Client: My target is the bacterial protein MraZ, at a site made of strands and neighbouring loops.

The target sequence is: MSVRGRYQGDGIGLVDDKGRVAIPSALRTTLSANAPKANGKDGGTIIIGAHQKNRCLVAYDPGYVDILAERLDRRESENTSENGEYDYNIKRAAASGEAVPFDGSGRFIMPAFPRFYAGIKGHAFFYGVLDYIEIWDPATLIATDGMPPVVKEMARFYMAEKGVQL

My starting minibinder, 65 residues long, is: QSPNVSPAQTADFKRRKKALFDRMMDLDDQMSKADGGEKARLLAQYNATKQQFFDLVAAYERAAQ

Modelled complex:
Amino acid sequence: MSVRGRYQGDGIGLVDDKGRVAIPSALRTTLSANAPKANGKDGGTIIIGAHQKNRCLVAYDPGYVDILAERLDRRESENTSENGEYDYNIKRAAASGEAVPFDGSGRFIMPAFPRFYAGIKGHAFFYGVLDYIEIWDPATLIATDGMPPVVKEMARFYMAEKGVQL
Amino acid sequence: QSPNVSPAQTADFKRRKKALFDRMMDLDDQMSKADGGEKARLLAQYNATKQQFFDLVAAYERAAQ
């Protein structure tokens, strides 16, 4: 019944050597709006998994899980490879999603495998892409072919504010 | 705040949720200093504590309906 909030907003989180990082406030607000029983001012749950194509993470509220499953079901039923073969990979990366608790300041422990997969070290660029959140190592984002120039410039700008020239 | 739970129940929920989160942070810190069997035991406790966090949230959601 409720209309889902769109994930809009961005920010750089500082990632400590144990993988601790905070979700930017604008994205936390949408996490709460989309799963109000699970998430609130005192923290909640974020689902974090590997992106299907890129070396980045996909993150979303627990209420998105069924929506994502339905979208992937549709892609499977409609998808035809150039060879006419069924693409068994459509759901495989999405199955990596893991529920992760966060506190009232948005702080969570980014799991080790996601950090390794995305190459995240001292900085995580959080970027709302309407239906979900992407989490990137800033250098990896800039090096990604096909990334819109404005997104690369955002990553450079925010990292320059942190004293880091990319 | 849900109309089906009291302010005291909500405060208790928030306190217990924070305690479980803080324990997860502590267990994670201990794992970074451990290896072998000790790290495996800490990982089991971490995963159990994380499950308790999710179970607490689910129980509160049911009570608030």

Consultant: Its helices lie across the target's strand residues P101 and I109, with charged target residues K18, R20, D42 and E98 around them. All structures and effects on binding here are computed predictions, not measurements.

Client: Do binder edits F to W at position 21 and F to S at position 54 tighten or loosen binding?

Consultant: They loosen predicted binding greatly. Both phenylalanines rest against the target's P101, and the mutant has no reliable placement. This pair alone cannot show which edit is responsible.

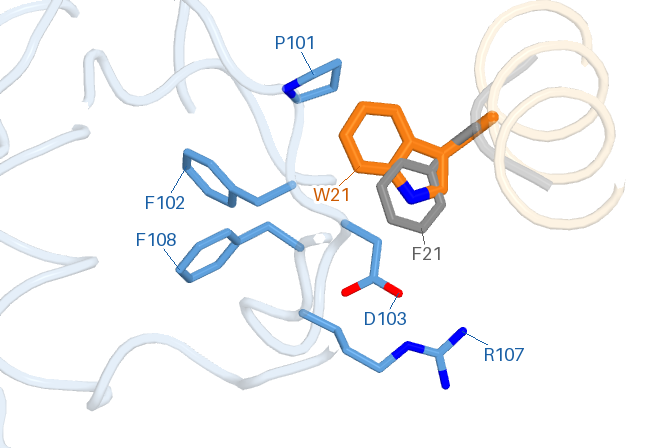
F to W at position 21, overlaid on the earlier pose, with the old side chain gray, the new orange, and target residues including P101, F102 and D103 blue. The close-ups each come from a single predicted structure, whose polar contacts are dashed; the description keeps to bonds found in a majority of the models.

Client: True or false: K to S at position 50 strengthens binding.

Consultant: False; predicted binding is far weaker. Lysine touches the target's P101 and forms a salt bridge with its E98. Short, neutral serine probably manages neither, and the pose becomes uncertain.

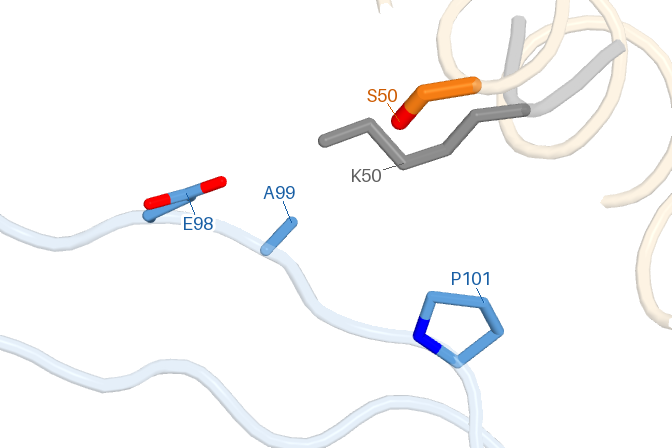
K to S at position 50, beside target E98, A99 and P101.

Client: Which binds more tightly, the start or a mutant with K to E at position 17 and M to T at position 24?

Consultant: The start, by a wide predicted margin. Binder K17 pairs with target D42, and binder M24 touches target P101. Glutamate might repel D42, but the edits come together and the mutant's placement is unclear.

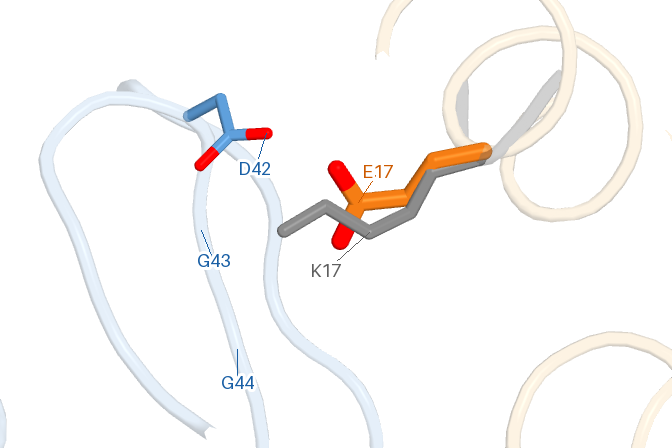
K to E at position 17, overlaid on the earlier pose near target D42, G43 and G44.

Client: Does F to W at position 21 alone bind more tightly or more loosely?

Consultant: Far more loosely, as modelled, with no dependable pose. Phenylalanine sits against target P101, F102 and D103, where tryptophan may be too bulky. This edit could by itself account for the earlier pair's loss.

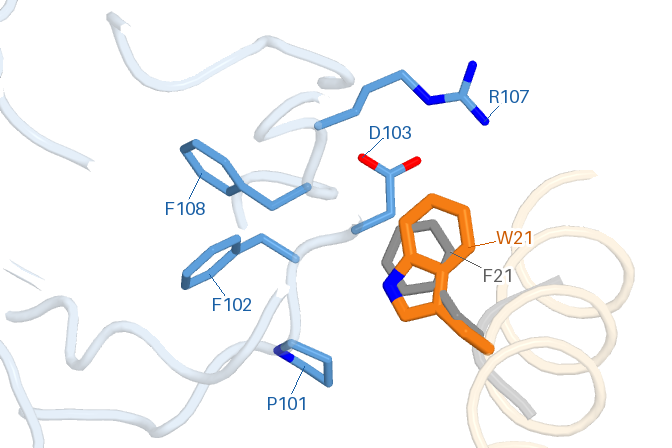
F to W at position 21, overlaid on the earlier pose near target P101, F102 and D103.

Client: True or false: M to S at position 24 improves binding.

Consultant: False; it is expected to weaken. The mutant cannot be placed reliably, but serine presumably gives up methionine's nonpolar contact with the target's P101.

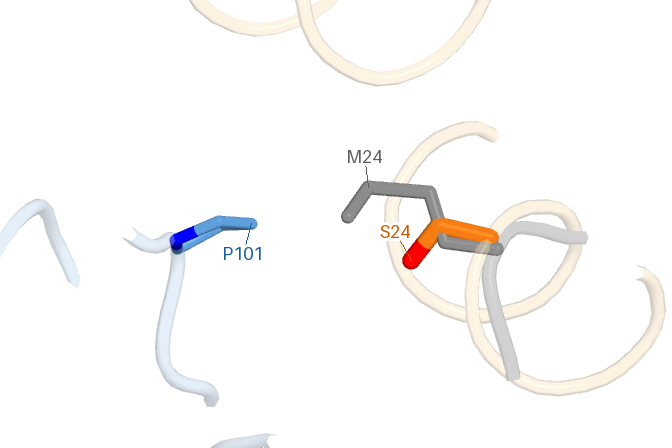
M to S at position 24, beside target P101.

Client: Compare the start with F to L at position 21 plus Y to I at position 46. Which binds better?

Consultant: The predictions strongly favor the start. Its rings meet target P101 and I109 respectively, while the mutant's pose is unresolved. Smaller side chains may leave gaps, though neither edit is isolated.

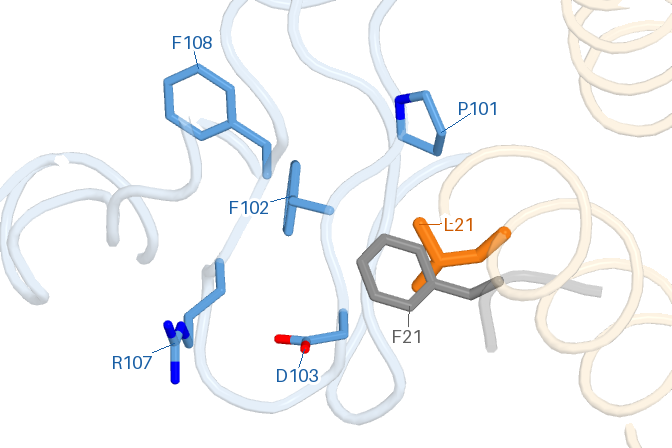
F to L at position 21, beside target P101, F102 and D103.

Client: Is S to D at position 32 tighter or looser?

Consultant: Neither; predicted binding is about the same. Aspartate leans on target K18, which serine only grazes, and binder D29 gains a salt bridge to target R20. These contacts bring no evident benefit, so the start stays.

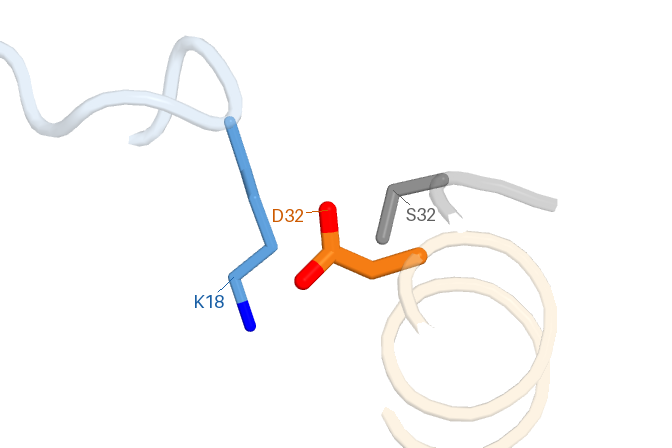
S to D at position 32, beside target K18.

Client: True or false: F to W at position 53 strengthens binding.

Consultant: True, predicted binding improves, making this the best design so far. On the second helix, tryptophan keeps phenylalanine's contact with target P101 and also reaches G44. Glycine leaves backbone exposed, which a broader ring plausibly covers well.

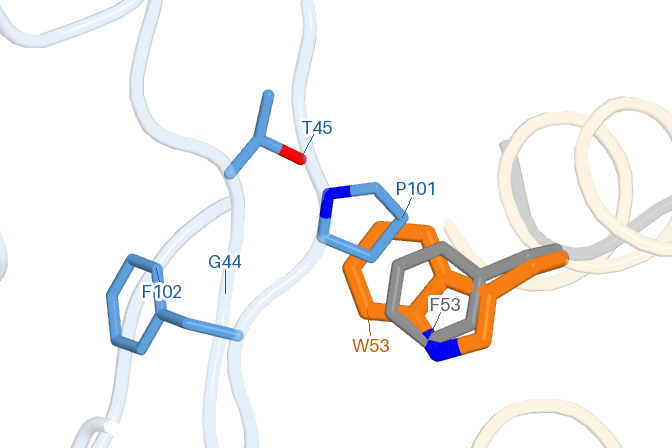
F to W at position 53, beside target G44, T45 and P101.

Client: Which binds more tightly, that design or its mutant with K to L at position 17?

Consultant: That design, by a large computed margin. Lysine makes a salt bridge with target D42 and a hydrogen bond to the G43 backbone. Leucine can form neither and merely brushes target N39. Binder K14 picks up a bridge to D42, apparently without compensating.

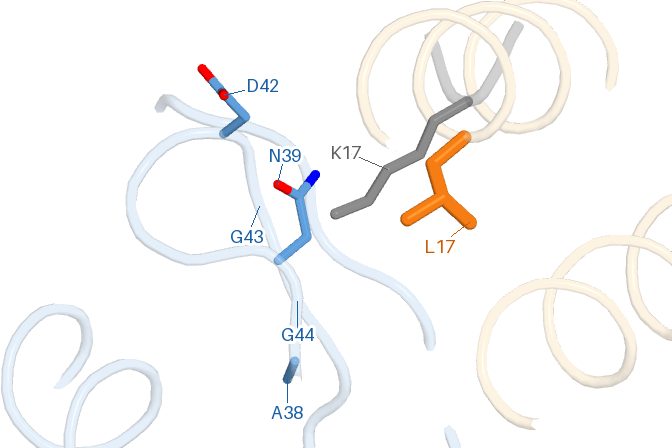
K to L at position 17, beside target N39, D42 and G43.

Client: Do M to W at position 25 and S to Y at position 32 tighten or loosen binding?

Consultant: They tighten it in the prediction, and both carry forward. Tryptophan retains methionine's contacts with target R20 and I109 and adds R107 and F108, while tyrosine lies against target D17 and K18. These first-helix rings probably bury more surface, but their contributions cannot be separated.

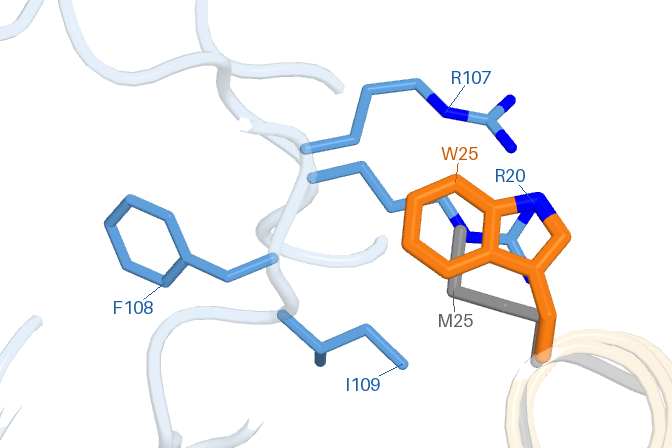
M to W at position 25, beside target R20, R107, F108 and I109.

Client: True or false: D to E at position 29 strengthens binding.

Consultant: False; modelled binding is essentially unchanged, so aspartate stays. The longer glutamate still touches target K18 but moves its salt bridge from there to R20, seemingly an even trade.

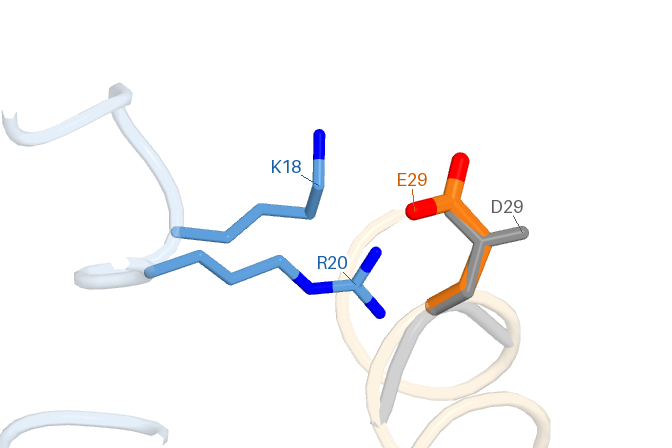
D to E at position 29, beside target K18 and R20.

Client: Compare W to T at position 53 with the best design so far. Which is tighter?

Consultant: The best design so far is predicted to be much tighter. Its tryptophan spans target G44, T45 and P101, whereas threonine, probably too short, makes no lasting contact.

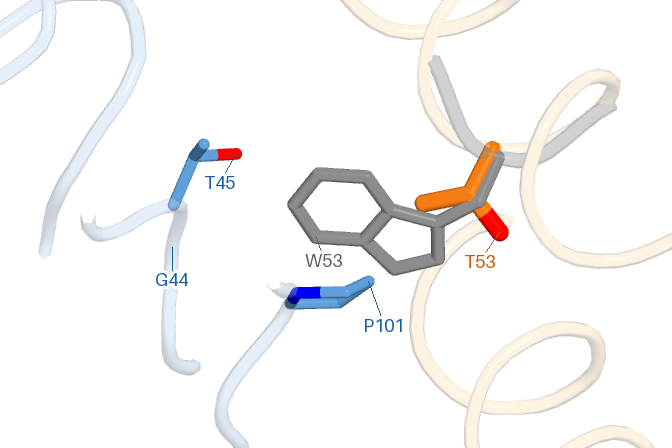
W to T at position 53, beside target G44, T45 and P101.

Client: Does K to N at position 17 bind more tightly or more loosely?

Consultant: Much more loosely, the prediction suggests, and its pose is uncertain. Lysine here bonds to the backbone of target A38 and G43 and pairs with D42. Asparagine is polar too, so charge and reach seem to matter.

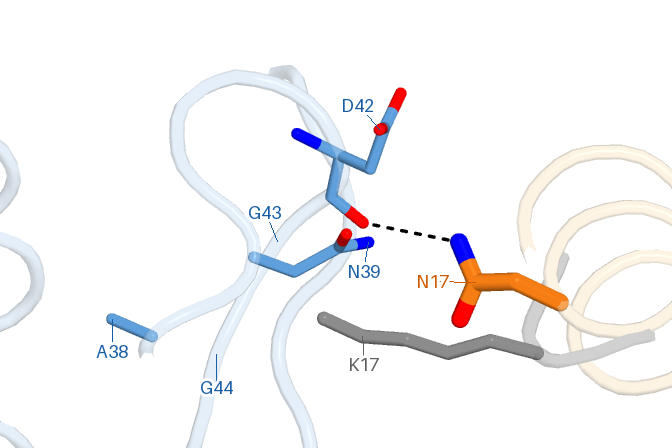
K to N at position 17, beside target A38, D42 and G43.

Client: True or false: D to S at position 28 improves binding.

Consultant: False; expected binding hardly changes, and the edit is not kept. A hydrogen bond replaces the salt bridge to target R20, and contact with I109 remains, suggesting the negative charge is dispensable.

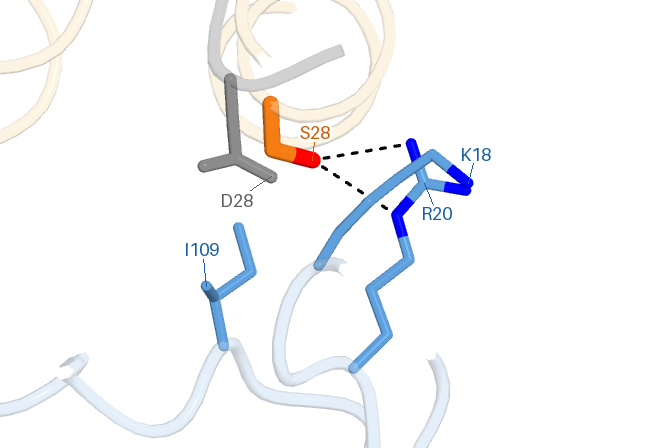
D to S at position 28, beside target K18, R20 and I109.

Client: Which binds better, W to V at position 53 or the best design so far?

Consultant: The latter, by a wide predicted margin. The mutant has no trustworthy placement. Valine is hydrophobic, but presumably too small to cover target G44, T45 and P101 as tryptophan does.

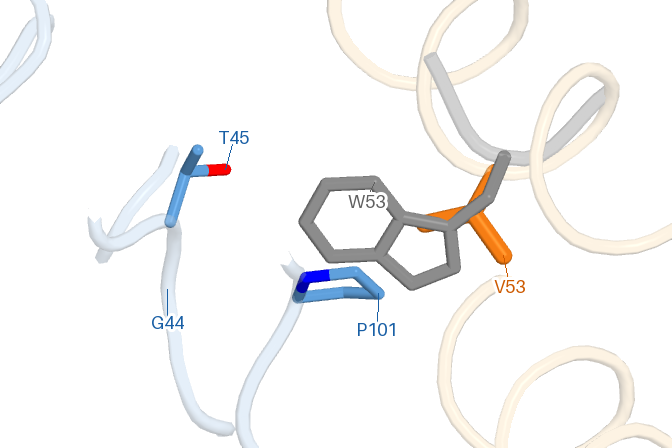
W to V at position 53, beside target G44, T45 and P101.

Client: Is F to Y at position 21 tighter or looser?

Consultant: Far looser, as computed. Tyrosine keeps the contacts with target P101, F102 and D103 and even hydrogen-bonds to the R107 backbone, so its own contacts don't explain this. Elsewhere, contacts with target T45 and A38 are lost; perhaps accommodating the hydroxyl shifts the binder.

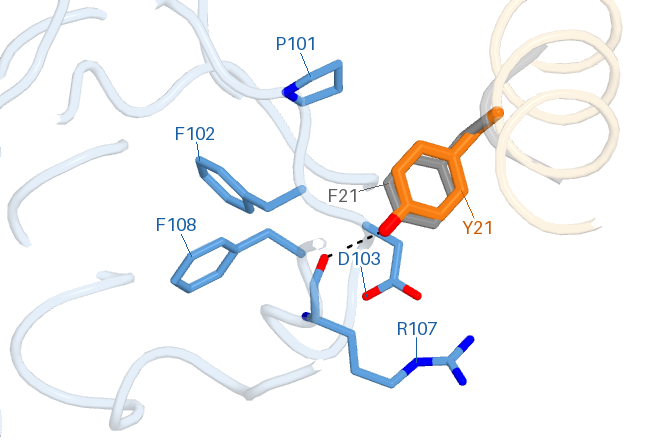
F to Y at position 21, beside target P101, F102, D103 and R107.

Client: True or false: K to R at position 50 strengthens binding.

Consultant: False; predicted binding is about equal, and lysine stays. Arginine preserves the bridge to target E98 and swaps the P101 contact for a hydrogen bond to the A99 backbone. Either long, basic residue seems to serve.

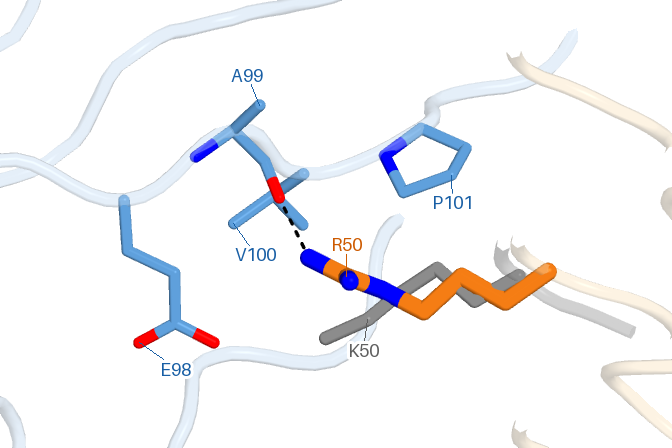
K to R at position 50, beside target E98, A99 and P101.

Client: Compare D to H at position 28 with the best design so far. Which binds more tightly?

Consultant: The mutant is predicted to, and it carries forward. Histidine replaces the salt bridge to target R20 with a hydrogen bond, keeps I109 and adds K18. Since serine brings no gain, the ring's extra packing may be the reason. Elsewhere, binder F54 gains target V100, while binder K50 loses its bridge to E98.

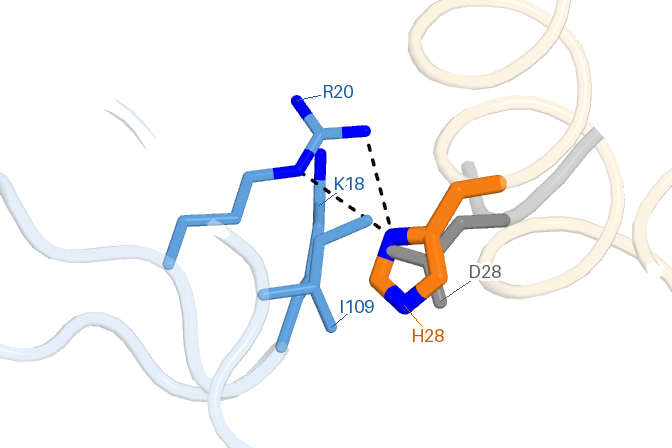
D to H at position 28, beside target K18, R20 and I109.

Client: Do K to R at position 50 and F to L at position 54 tighten or loosen binding?

Consultant: Neither, as modelled, so they are not kept. Arginine restores the bridge to target E98 and bonds to the A99 backbone, while leucine keeps target A99 but loses V100 and P101. A gain may offset a loss, or both may matter little.

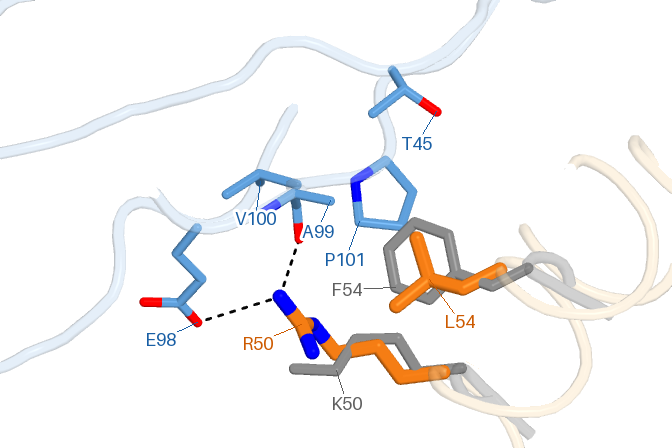
K to R at position 50 and F to L at position 54, beside target E98, A99, V100 and P101.

Client: Which design is best overall?

Consultant: The one with M to W at position 25, D to H at position 28, S to Y at position 32 and F to W at position 53. It is predicted to bind far better than the start, with a confidently modelled interface.

Its sequence is: QSPNVSPAQTADFKRRKKALFDRMWDLHDQMYKADGGEKARLLAQYNATKQQWFDLVAAYERAAQ

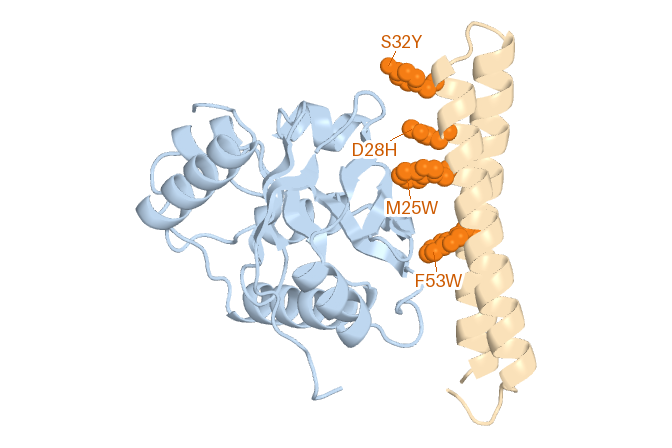
The final complex, with the target pale blue, the binder pale orange and side chains that differ from the start as orange spheres.

Client: What does this target want from a binder?

Consultant: The predictions favor nonpolar cover around target P101, from binder F21, M24 and a broad ring at 53, preferably tryptophan. They favor lysine at binder position 17 for the target's D42 loop, and a long, basic side chain at 50, although its salt bridge is not always present. Near target K18, R20 and I109, they prefer binder H28 and the pair W25 and Y32.

They argue against tryptophan or tyrosine at binder position 21, small residues at 24, 50 or 53, and giving up the lysine at 17. Adding or rearranging acidic residues at 29 and 32 brings no predicted gain.